The target is a bacterial asparaginase.

Target sequence: MAIQIITTGGTFDKVYFDALSEFSIGEPQAANILQQAKVNCRYQLTSLLKKDSLELTEADRALLSQTIEQSNAQQIVIIHGTDTMALSADYLNQARTAYPDKTIVLTGAMQPALMQHSDAPFNLGFALGAAQCLAAGIYIAMNGQIFAAGAVQKNRAAQCFEALEHPTPC

Starting minibinder sequence: SKQDAMIEMGESVEKSGDEEKLKKFISIQVKFANGKEFTEEDKETYREILADFKEEMRKRREKHGPDEKREAILEDAEEVLNV

This is the structural model for those sequences.
Amino acid sequence: MAIQIITTGGTFDKVYFDALSEFSIGEPQAANILQQAKVNCRYQLTSLLKKDSLELTEADRALLSQTIEQSNAQQIVIIHGTDTMALSADYLNQARTAYPDKTIVLTGAMQPALMQHSDAPFNLGFALGAAQCLAAGIYIAMNGQIFAAGAVQKNRAAQCFEALEHPTPC
Amino acid sequence: SKQDAMIEMGESVEKSGDEEKLKKFISIQVKFANGKEFTEEDKETYREILADFKEEMRKRREKHGPDEKREAILEDAEEVLNV
Repeated sequence: MAIQIITTGGTFDKVYFDALSEFSIGEPQAANILQQAKVNCRYQLTSLLKKDSLELTEADRALLSQTIEQSNAQQIVIIHGTDTMALSADYLNQARTAYPDKTIVLTGAMQPALMQHSDAPFNLGFALGAAQCLAAGIYIAMNGQIFAAGAVQKNRAAQCFEALEHPTPC
Repeated sequence: SKQDAMIEMGESVEKSGDEEKLKKFISIQVKFANGKEFTEEDKETYREILADFKEEMRKRREKHGPDEKREAILEDAEEVLNV
């Protein structure tokens, strides 16, 4: 069964436009990364949204959750902007009764995939590995660490994800 | 691409503030994302939303002139139901 890779945008897919002197969300970069890494697992790519995570709305998260629910895939990787990734993980976890048997792994990047030395290729490969090995549930896989939904936050000052000091029991 | 057209139309519906249409279009977006077939009701809803989207693009063309990228999106939007 194929892993569904759903892209929503975020820094992973940022592109610099010289005419605007700014970054914007461009085409999904996951296909190029997977091809360059000669990935042999079965996957399908779905471009669902092209937004920075701070621009995601309640409707966008409903779209994401319903896409997961109606997917035939049991293993799903979501490429998502980092600023609200934990919020989206929590949202998906609250809806988990709609997909109780699925393994869902959110990942993203601190640096755009098009930049040399980006963390994007590593995070995508890490998330694909996590999706194949973890029990059903919602996870964040970033920069070599795996967190369960509800037990993680982004430390904006340190620009990393970290475990919550006192996580709420499930 | 048809994916880009679905994304643009979804943003247009959301900005319109019509919650009923938004719920219906989300259902259509989910089916499209997962390669599922549209019902006749889905197709009717899509055509209504497409008509609104076409009018929005017409007004933008009148105000700002033609835009190749937006015209390509409109063509792709029109072809979503042509499976």

Every structure and binding effect described here is a computer prediction, not a measurement.

Q: The starting binder is the working design, and a candidate makes the substitution D4->R. Binder D4 forms a salt bridge with target K50 and lies near the like-charged target E27. If this were the only difference, would predicted binding remain the same?

A: No, it would decrease sharply, with no reliable bound arrangement. Arginine could pair with E27, but it probably turns the attraction to K50 into repulsion. D4 stays.

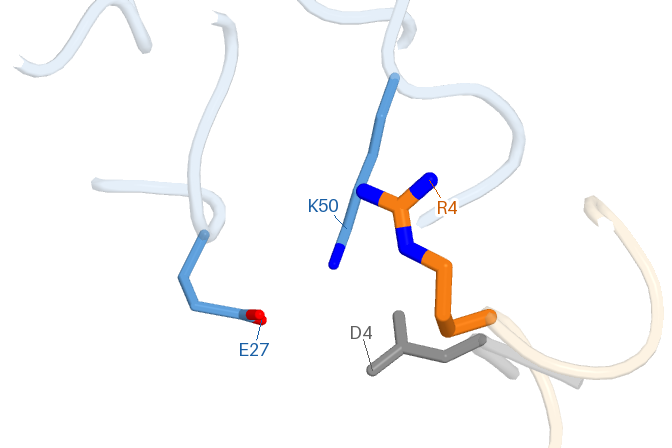
D4->R beside target E27 and K50, with the old side chain gray, the new one orange and target residues blue. Here and below, any dashes link polar atoms that lie close in one sampled model; the text follows the consensus of the predictions, so the two can differ.

Q: Binder A33, in helix 2, only grazes target Q4, T46, L48 and T67. Which direction does predicted binding move with A33->V?

A: Downward. Valine rests against target L48, and binder Q3 and E11 gain polar contacts, but binder I7 loses its packing against target L48 and K50. The branched side chain may nudge the helices out of register. A33 stays.

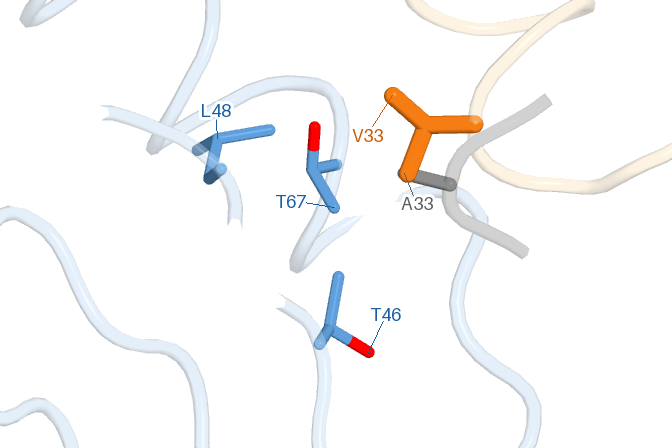
A33->V with target T46, L48 and T67.

Q: What's the likely effect of A33->L, which puts a longer side chain at that same lightly touching position?

A: Likely a large loss in binding, and the model cannot place the binder with confidence. Together with valine, this suggests little spare room here. The candidate is dropped.

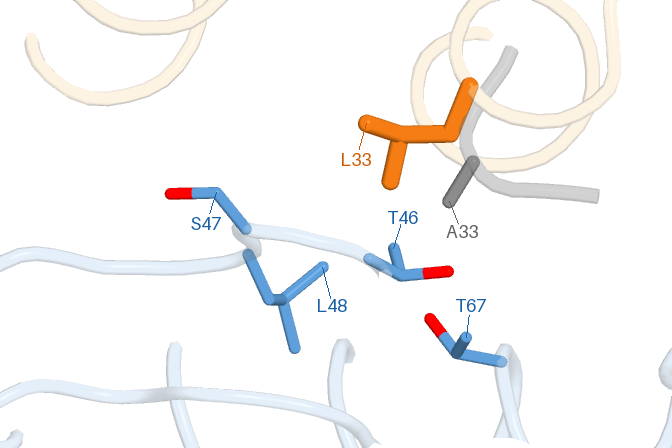
A33->L with target T46, S47, L48 and T67.

Q: Binder R70, in helix 4, has no lasting contact with the target. If R70->D were the only difference from the working design, would predicted binding remain the same?

A: No, it would fall steeply, leaving no dependable docking. Interface contacts do not explain this. Reversing the charge may disturb the binder's own fold, so R70 is retained.

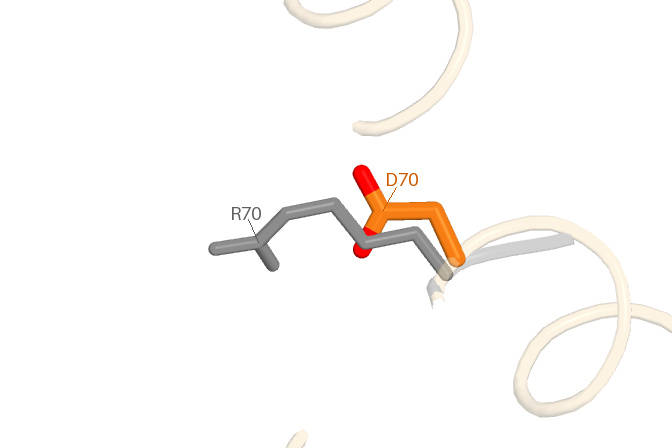
R70->D, with no target residue near enough to draw.

Q: Binder N34 hydrogen-bonds to target Q4 and the backbone of T67, and lies against S71. Which direction does predicted binding move with N34->H?

A: Far downward, with the binder's placement uncertain. Histidine's polar ring may fail to reproduce asparagine's hydrogen bonds while offering little in exchange. The working design is unchanged.

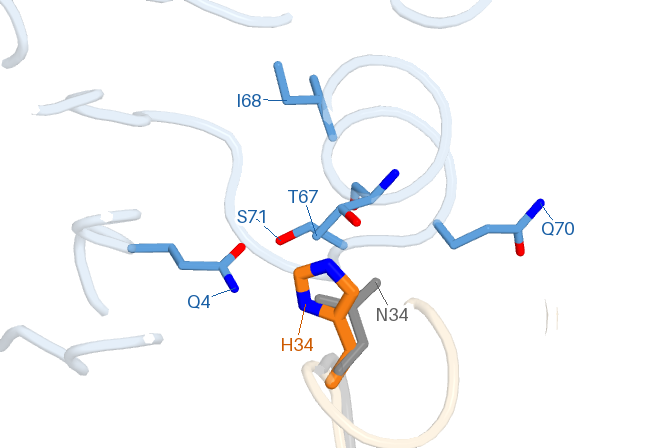
N34->H with target Q4, T67, I68, Q70 and S71.

Q: Binder E14, in helix 1, forms a salt bridge with target K51, hydrogen-bonds to and rests on T57, and sits near the like-charged D60. What's the likely effect of E14->W?

A: Likely a large loss in binding, and no convincing complex emerges. Tryptophan removes the charge that pairs with K51, and its bulk probably suits this polar patch poorly. E14 stays.

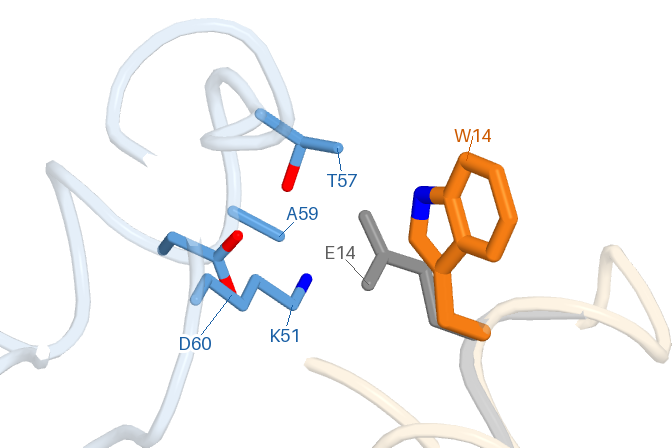
E14->W with target K51, T57, A59 and D60.

Q: If E14->Y were the only difference, replacing that same partner of target K51 and T57, would predicted binding remain the same?

A: No, it would decrease greatly, again without a trustworthy bound structure. Tyrosine's hydroxyl can hydrogen-bond, but an uncharged ring is apparently a poor stand-in for a flexible acid here. This candidate is also set aside.

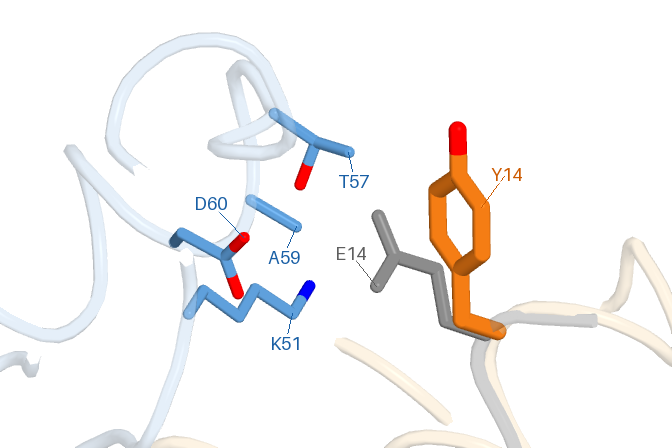
E14->Y with target K51, T57, A59 and D60.

Q: Binder E11 lies against target K51. Which direction does predicted binding move with E11->L?

A: Steeply downward, and the binder finds no settled position. Leucine could touch the lysine's carbon chain, but the result suggests that a negative charge beside K51 matters more. E11 is kept.

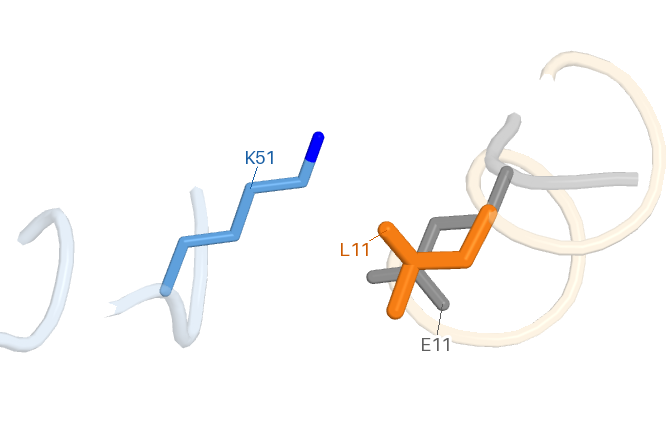
E11->L with target K51.

Q: Binder Q29, in helix 2, rests on target L63. What's the likely effect of Q29->T?

A: Likely a large loss in binding, with no reliable docking. Threonine may be too short to cover L63, and its branching close to the backbone is less favorable in a helix. Q29 stays.

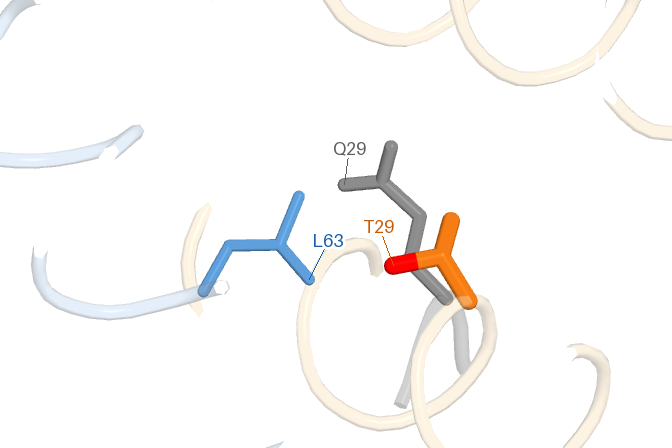
Q29->T with target L63.

Q: Binder I26 packs against A59 and L63 on a target helix. If I26->V were the only difference, would predicted binding remain the same?

A: No, it would drop sharply, and the complex becomes uncertain. Valine is only one carbon smaller, but that reach may be needed to fill the space over this nonpolar patch. I26 is retained.

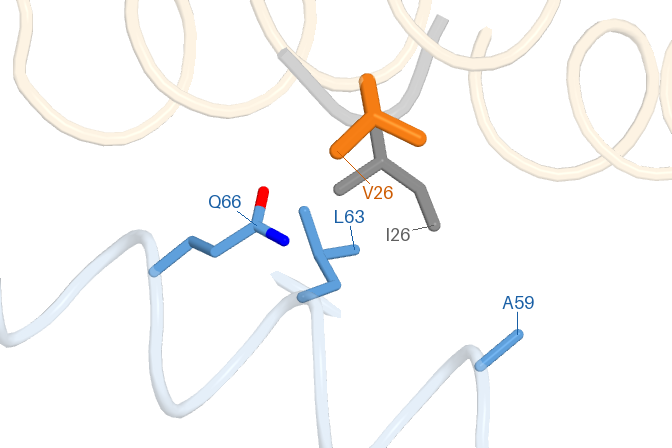
I26->V with target A59, L63 and Q66.

Q: Which direction does predicted binding move with E11->I, at the binder position that lies against target K51?

A: Far downward, with no well-defined bound arrangement. Differently shaped nonpolar side chains both fare badly here, which points to the lost charge as the likely cause. E11 stays.

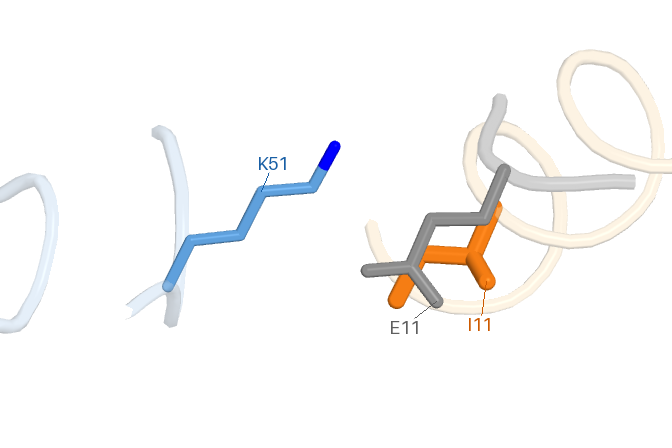
E11->I with target K51.

Q: What's the likely effect of D4->W, replacing the binder acid that pairs with target K50 and lies near target E27?

A: Likely a large loss in binding, and the binder cannot be confidently placed. Like arginine, tryptophan would relieve the repulsion from E27 but give up the K50 salt bridge, which seems to matter more. Added bulk could also hurt in both cases. D4 remains.

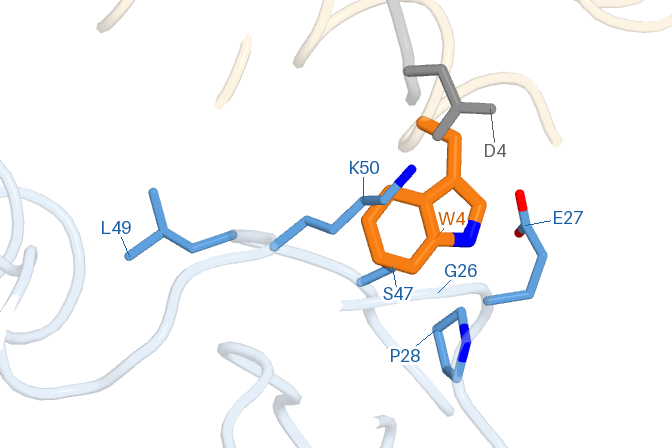
D4->W with nearby target residues including E27, S47, L49 and K50.

Q: Binder A33 just brushes target Q4, T46, L48 and T67. If A33->S were the only difference, would predicted binding remain the same?

A: No, it would decrease greatly, leaving no dependable complex. Serine is small, so crowding cannot account for every result here. Alanine may be favored because it is at once compact, nonpolar and good at forming helices. It stays.

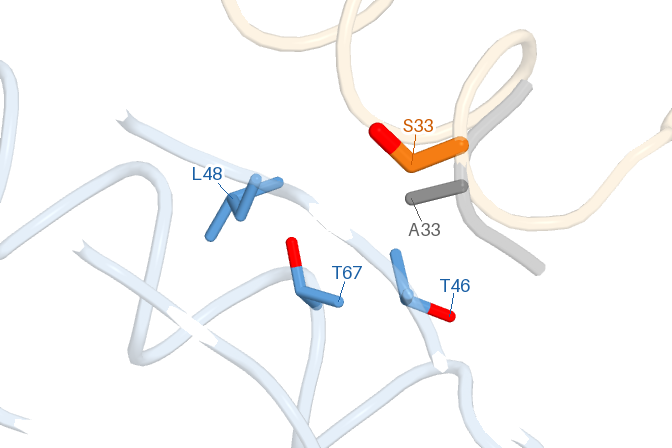
A33->S with target T46, L48 and T67.

Q: Which direction does predicted binding move with N34->F, replacing the binder residue that hydrogen-bonds to target Q4 and the T67 backbone and touches S71?

A: Upward. Phenylalanine gives up those hydrogen bonds and lies against target T67, Q70 and S71. Elsewhere, binder Q3 gains a hydrogen bond to target S47, binder E11 a salt bridge with target K51, and binder E14 packing against target A59, while binder I7 leaves target L48 and K50. The larger, more hydrophobic ring probably covers this end of the target helix better than histidine could. This candidate becomes the working design.

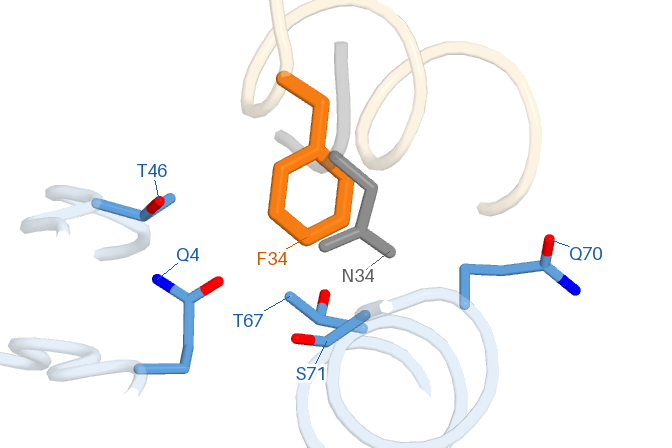
N34->F with target Q4, T46, T67, Q70 and S71.

Q: Binder S27, in helix 2, makes only glancing contact with target Q66. What's the likely effect of S27->P in the working design, which now carries F34?

A: Likely a large loss in binding. Proline still just grazes Q66, so that contact does not explain the change. Proline lacks a backbone NH and probably distorts the helix that presents binder I26, Q29 and V30. S27 stays.

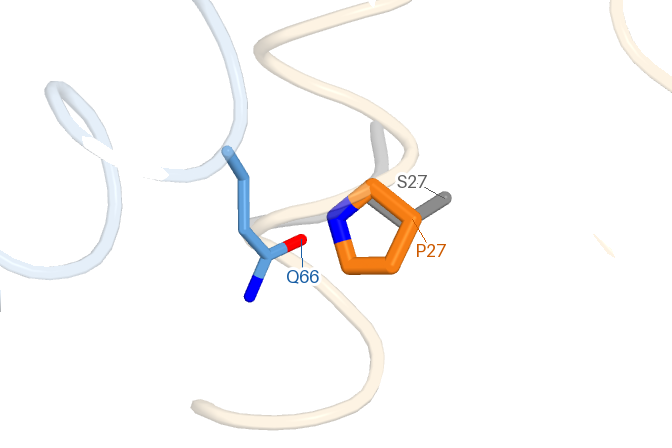
S27->P with target Q66.

Q: In the working design, binder I7 rests on target L49. If I7->T were the only difference, would predicted binding remain the same?

A: No, it would increase. Threonine only brushes target L49 and K51, while binder Q3 gains a hydrogen bond to the target L48 backbone and packs against K50. The smaller side chain may let helix 1 settle more closely along the target. The substitution is carried forward.

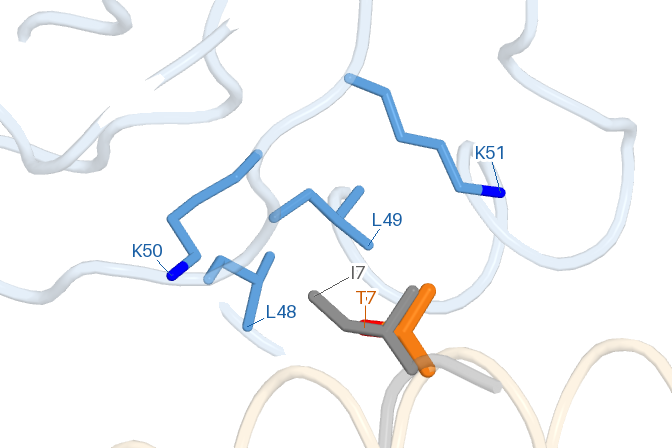
I7->T with target L48, L49, K50 and K51.

The best design overall carries I7->T/N34->F. It is predicted to bind far better than the starting binder, with a confidently modelled interface.

Final sequence: SKQDAMTEMGESVEKSGDEEKLKKFISIQVKFAFGKEFTEEDKETYREILADFKEEMRKRREKHGPDEKREAILEDAEEVLNV

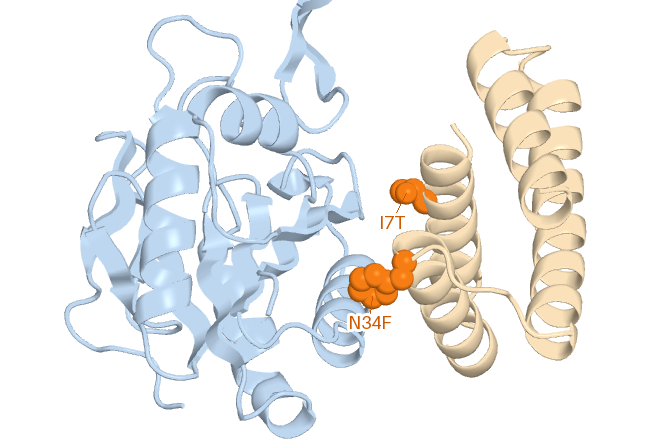
The final complex, with the target pale blue, the binder pale orange and side chains that differ from the start as orange spheres.

The predictions favor a binder with a polar face and a packing face. On helix 1, acids at binder positions 4 and 11 pair with target K50 and K51, while binder E14 hydrogen-bonds to target T57 and the A59 backbone. Binder Q3 hydrogen-bonds along target S47 and L48, and position 7 does better with a small threonine than with isoleucine.

On helix 2, binder L22, I26, Q29 and V30 cover the target helix from A59 through L63 to Q70, and phenylalanine at 34 extends that cover to S71. Positions 26 and 29 appear to need their full length, while 33 favors alanine over valine, leucine or serine.

The predictions argue against replacing the acids at binder positions 4, 11 and 14 with nonpolar or aromatic side chains, and against arginine at 4, histidine at 34 or proline at 27. They also disfavor reversing the charge of binder R70, even though it makes no steady contact with the target.